Biochemist: The target is an exonuclease domain-containing protein from Bacillota, possibly just one domain of it.

Target sequence: MNLIVFDTETTGLTYGDEILQLSIIDGNGKLLLDQLFKPTHKKSWFEAQEIHKISPEMVKNCPNISDYKKQIQKIVNQSELLVGYNINFDITFLENIGINFEGKKTIDIMKAFAPVYGEWSEYFGDYKWQKLTTCAAYFGYNYCPHLALEDVKATLYAYNKLKQLNKLDGYYETVNYTEDFWN

Starting minibinder: MEKRRYRLIFEFSKDGKRYALYRDMNDGRWVLVEEGSKEPVYLTSEEFEELLRDVFGYRYPPSFLKQ

Folding the sequences together gives this model.
Amino acid sequence: MNLIVFDTETTGLTYGDEILQLSIIDGNGKLLLDQLFKPTHKKSWFEAQEIHKISPEMVKNCPNISDYKKQIQKIVNQSELLVGYNINFDITFLENIGINFEGKKTIDIMKAFAPVYGEWSEYFGDYKWQKLTTCAAYFGYNYCPHLALEDVKATLYAYNKLKQLNKLDGYYETVNYTEDFWN
Amino acid sequence: MEKRRYRLIFEFSKDGKRYALYRDMNDGRWVLVEEGSKEPVYLTSEEFEELLRDVFGYRYPPSFLKQ
Repeated sequence: MNLIVFDTETTGLTYGDEILQLSIIDGNGKLLLDQLFKPTHKKSWFEAQEIHKISPEMVKNCPNISDYKKQIQKIVNQSELLVGYNINFDITFLENIGINFEGKKTIDIMKAFAPVYGEWSEYFGDYKWQKLTTCAAYFGYNYCPHLALEDVKATLYAYNKLKQLNKLDGYYETVNYTEDFWN
Repeated sequence: MEKRRYRLIFEFSKDGKRYALYRDMNDGRWVLVEEGSKEPVYLTSEEFEELLRDVFGYRYPPSFLKQ
């Protein structure tokens, strides 16, 4: 299967936030893109910086992500499966720059792993979603967390482990932009 | 007037009720919908961040939330 794994680091969680780093590997772990970006609007992101360690100084001379839109869209279009850990948030930030995902097949390793790990939450009435570090440790993978390239490698490893265990069935989704259902 | 399009982000349960978070594809806003309700709630950025903290606790893996 021609798949990609991708991950973003961002300035924050909201629609005013921007991508600082995008990493993409293929199903063999071959690097397709690993690029830092200078945001258009954000000047600082202290809370996010504490986690991913990407500072304004690190990106001050980096390109704007809009320069990569065509390259990113081509990579997405050529893939048969999009793999990520909490992938819908990464997709959201790429949609912000105009990447179209409609019709793309996806799988979220966070969702597929949750019942394998097996920690039930009475508060949520479902299995807890686990950190990528917890998922990687469960399968014996050592990595340096919160580096986008390391995150995609760990996610690919977990994808392959879950596939070998036949735990991916039922977690494949297709990106679909729902019609306005409350007109 | 252009039809609004929505993408499902995730679903969750709280206090015996089921919810879905959508992204409004026309403007990028976050929309919370309670199962069975006809009244969607557009979230402010602050409300969205509070929702994420409630739903995920500190287990949500976005790069900028402390774990």

Structural biologist: Every structure and effect on binding discussed here is inferred by computation rather than measured.

Biochemist: The first round is E49->H, in the binder's first helix, where the glutamate rests against target T14. What happens?

Structural biologist: Predicted affinity is about the same, so the starting design remains the parent, the best so far. The histidine lies against target L13 instead. Elsewhere, binder K66 gains a salt bridge to target D7 and contacts with Y85 and L132, without evident benefit.

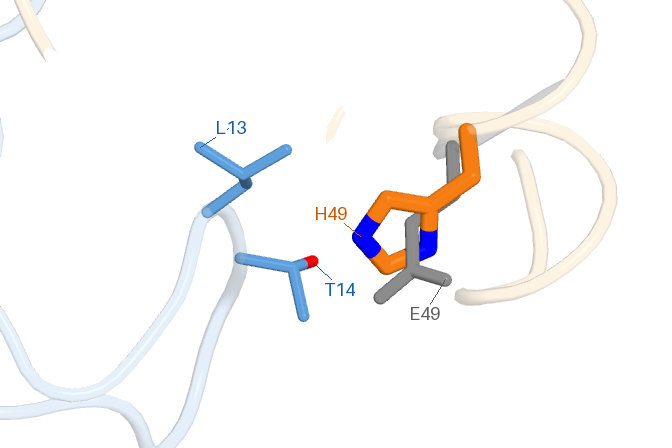
E49->H beside target L13 and T14, with the old side chain gray, the new one orange and target residues blue. Each close-up shows one of several predicted models, with close polar atoms joined by dashes; the description keeps to bonds found in a majority of the models.

Biochemist: And L65->I, in the second helix? That leucine touches target L13.

Structural biologist: Predicted binding hardly moves, and the parent stays. Isoleucine finds no lasting partner, while binder K66 again reaches target D7, Y85 and L132. The loss and gains may cancel.

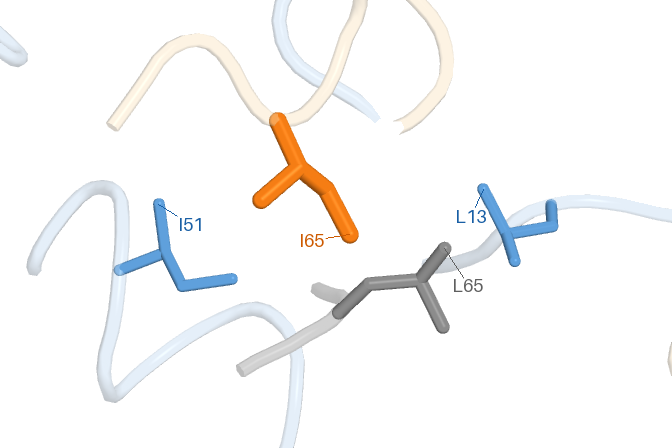
L65->I near target L13 and I51, with the old binder overlaid on the new pose.

Biochemist: Binder V55, in the first helix, sits against target W129. What does V55->L do?

Structural biologist: It leaves predicted affinity level and is not kept. The longer side chain meets target F124 instead, and binder R59 also loses W129. This looks like trading one aromatic neighbor for another.

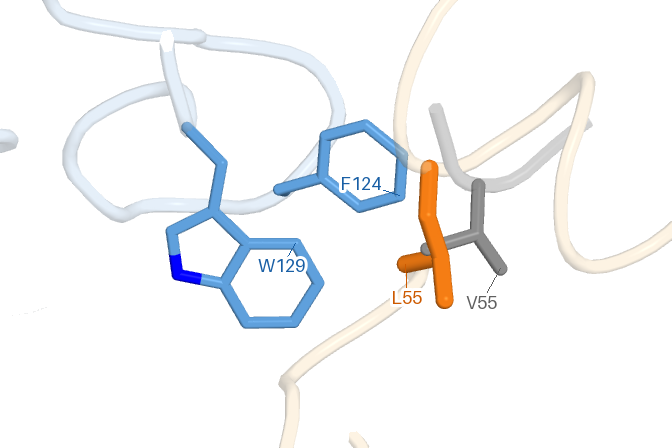
V55->L with target F124 and W129.

Biochemist: What about R5->K? This loop arginine forms a salt bridge with target E102 and leans on Y177.

Structural biologist: The variant is a comparable predicted binder, so arginine stays. Lysine keeps the Y177 contact but lacks the salt bridge, suggesting that the charge pair adds little.

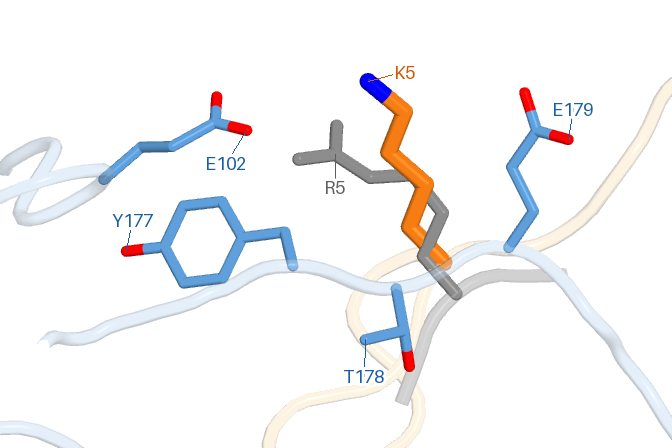
R5->K with target E102, Y177, T178 and E179.

Biochemist: In the first strand, binder S13 only grazes target F124. How does S13->N fare?

Structural biologist: Predicted affinity increases, and this becomes the parent. Asparagine just brushes target F124 and G125. Its longer polar side chain may suit the edge of that loop, but such faint contacts do not explain the gain.

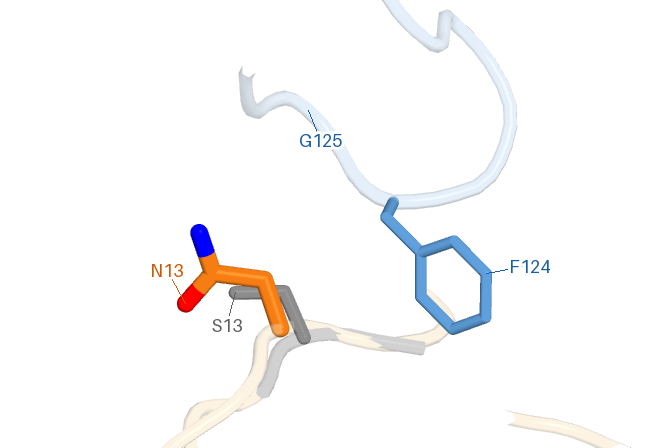
S13->N beside target F124 and G125.

Biochemist: Next is F56->S, in the first helix. The ring nestles against target N86, M110 and W129.

Structural biologist: Predicted binding is weaker, so phenylalanine stays. Serine holds none of those contacts. Binder N13 gains a hydrogen bond to the backbone of target F124, while binder K14 loses one to target Y123. A small hydroxyl probably cannot replace a ring covering methionine and tryptophan.

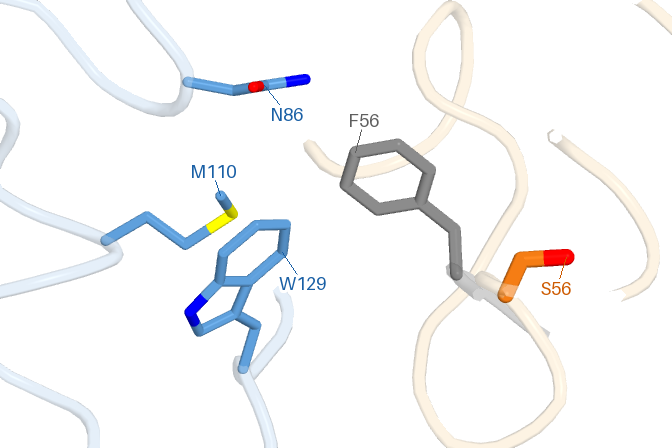
F56->S with target N86, M110 and W129.

Biochemist: E2->K reverses a charge in a binder loop, at a position with no stable target contact. Does it matter?

Structural biologist: Predicted affinity is essentially unchanged, as is the parent. Lysine finds no partner either, presumably lying too far away for its charge to count.

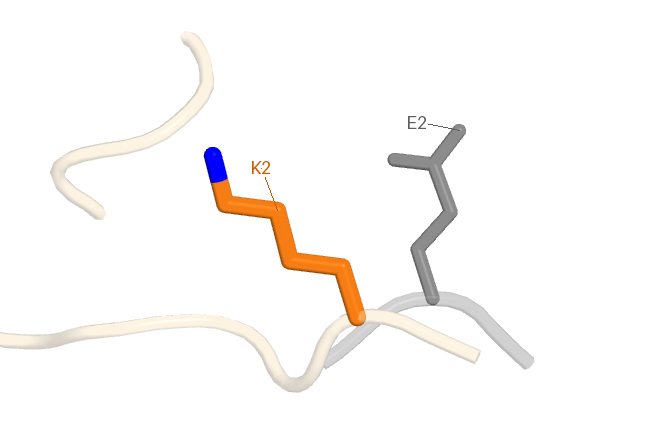
E2->K, with the old binder overlaid on the new pose and no target residue near enough to draw.

Biochemist: And K38->R? That loop lysine skims target W182.

Structural biologist: Predicted binding is similar, and the change is dropped. Arginine also only skims W182, so it seems to offer nothing new. Binder R7 adds a hydrogen bond to the backbone of target N88, to no clear effect.

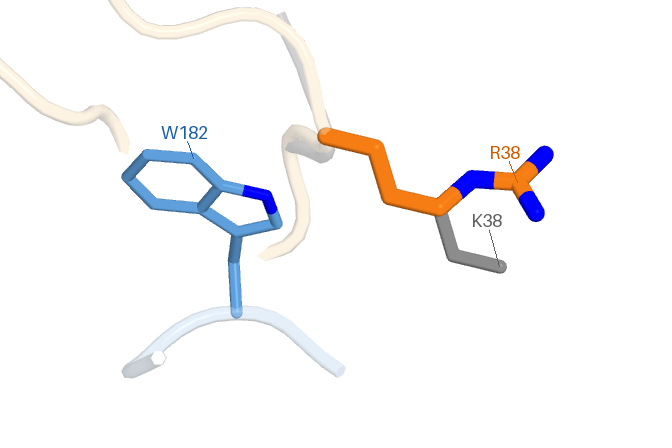
K38->R beside target W182.

Biochemist: Binder R23, in the second strand, lies against target T92, hydrogen-bonds to its backbone and to N96, and forms a salt bridge with E95. What follows from R23->Q?

Structural biologist: A poorer predicted binder, so arginine is retained. Glutamine scarcely reaches those residues, and binder F56 loses touch with target N86. This target helix probably needs arginine's length and positive charge.

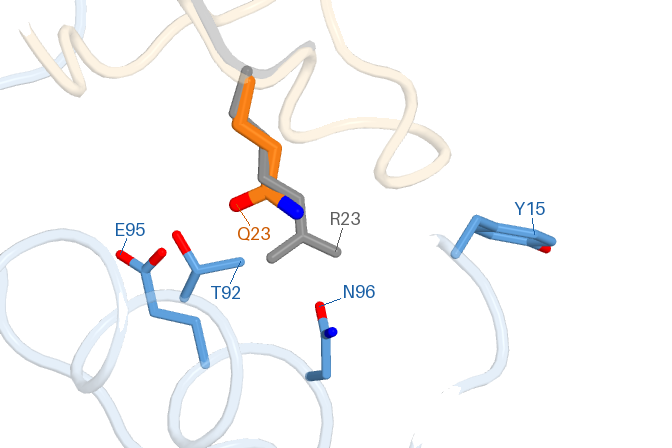
R23->Q with target Y15, T92, E95 and N96.

Biochemist: How about R59->V? In the current parent, that loop arginine has no persistent target contact.

Structural biologist: Predicted affinity holds steady, and the parent stands. Valine makes no lasting contact either, which suggests a tolerant position.

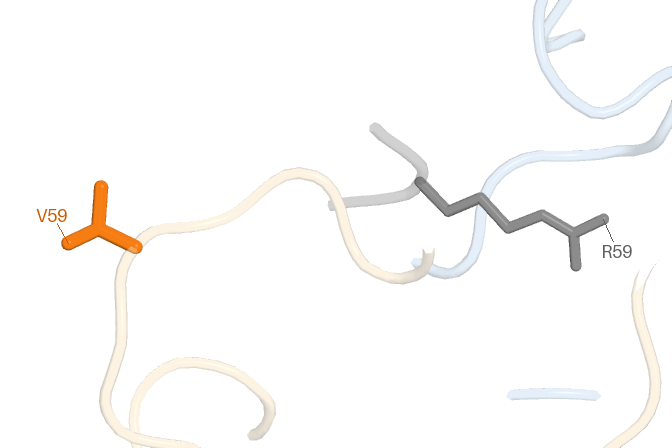
R59->V, with the old binder overlaid on the new pose and no target residue within drawing range.

Biochemist: Back in the first helix, binder L52 presses on target L13. What does L52->E give?

Structural biologist: Predicted affinity decreases, so leucine stays. Glutamate does not settle against the target, and binder K14, V55 and F56 lose contacts with target Y123, W129 and N86, respectively. Binder K3 and R59 newly touch target E179 and D126, without making up the difference. A charge likely fits badly beside a leucine and unsettles the surrounding packing.

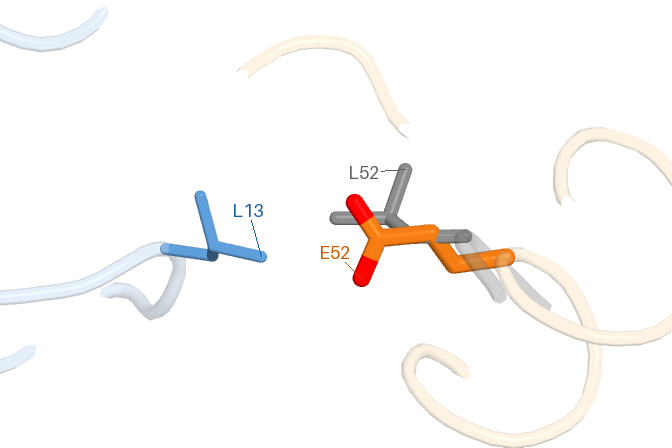
L52->E beside target L13.

Biochemist: Binder F64, in the second helix, also touches target L13. What happens with F64->A?

Structural biologist: Predicted binding is much the same, and the change is not carried forward. Alanine meets target I51, while binder L65 and K66 hydrogen-bond to the backbones of target L132 and Y85. The helix may resettle enough to offset the missing ring.

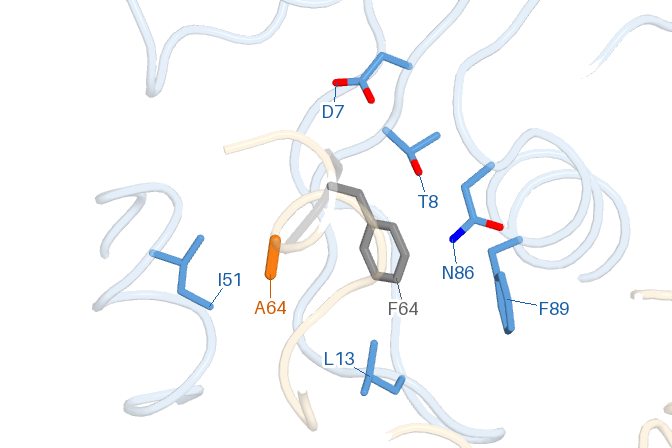
F64->A with target D7, T8, L13, I51, N86 and F89.

Biochemist: And P61->F? This loop proline has no regular partner on the target.

Structural biologist: Predicted affinity is higher, and F61 joins N13 in the parent. The ring lies against target G12, L13, E47 and A48. It probably helps by covering surface that proline could not reach, though freeing the backbone could also contribute.

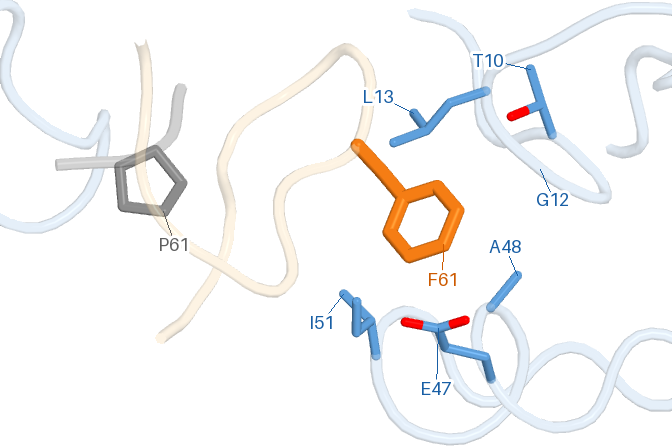
P61->F near target G12, L13, E47 and A48, with the old binder overlaid on the new pose.

Biochemist: Binder N13 now lightly brushes the target loop from Y123 to D126. What about N13->V?

Structural biologist: Predicted affinity is lower, so asparagine remains. Valine only grazes target Y123 and F124. With asparagine ahead of both serine and valine, its amide may suit this loop, but the contacts leave the reason uncertain.

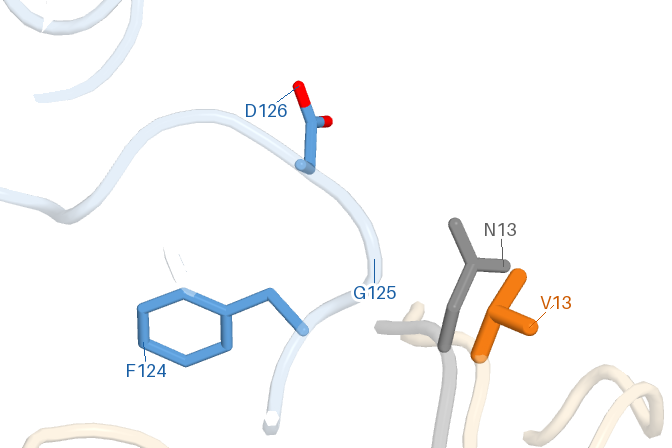
N13->V with target F124, G125 and D126.

Biochemist: Binder E49 still rests against target T14. How does E49->Y turn out?

Structural biologist: It makes a better predicted binder and is kept. Tyrosine lies along target L13 and T14 and hydrogen-bonds to the L13 backbone. Binder I9 gains packing against target N88 and binder W30 a hydrogen bond to target T14, while binder L52 loses target F89. Histidine also reached L13, without benefit, so tyrosine's broader coverage and hydrogen bond may be the difference.

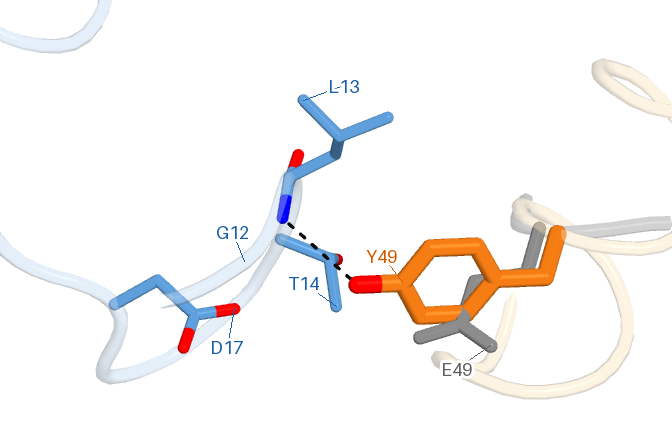
E49->Y with target G12, L13, T14 and D17.

Biochemist: Which design is best overall?

Structural biologist: The one carrying S13->N + P61->F + E49->Y. Its predicted binding is far stronger than the starting design's, and its interface is modelled with confidence.

Final sequence: MEKRRYRLIFEFNKDGKRYALYRDMNDGRWVLVEEGSKEPVYLTSEEFYELLRDVFGYRYFPSFLKQ

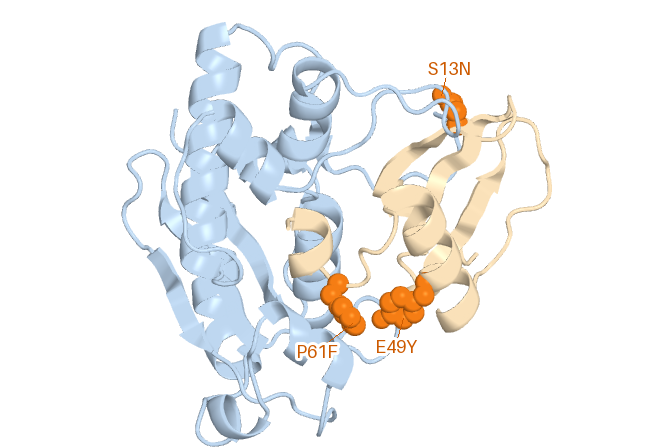
The whole final complex, with the target pale blue, the binder pale orange and side chains that differ from the start as orange spheres.

Biochemist: So what does this target want from a binder?

Structural biologist: The predictions favor hydrophobic side chains on the binder's first helix: a leucine at 52 against target L13, and an aromatic ring at 56 against target M110 and W129. They also favor a long, positive side chain at binder position 23, facing target T92, E95 and N96. Binder R7 engages that same helix, and binder F10, W30 and F48 gather around target F89, though none of these was varied.

Around the target's L13 loop, the preferred binder residues are tyrosine at 49 and phenylalanine at 61, although the F61 contacts are not evident in the final model. Asparagine is favored at binder position 13, for unclear reasons. The changes tried at binder positions 2, 5, 38, 55, 59, 64 and 65 make little predicted difference. The things to avoid in the binder, by these predictions, are a negative charge at 52, a small polar residue at 56, a shorter neutral one at 23 and valine at 13.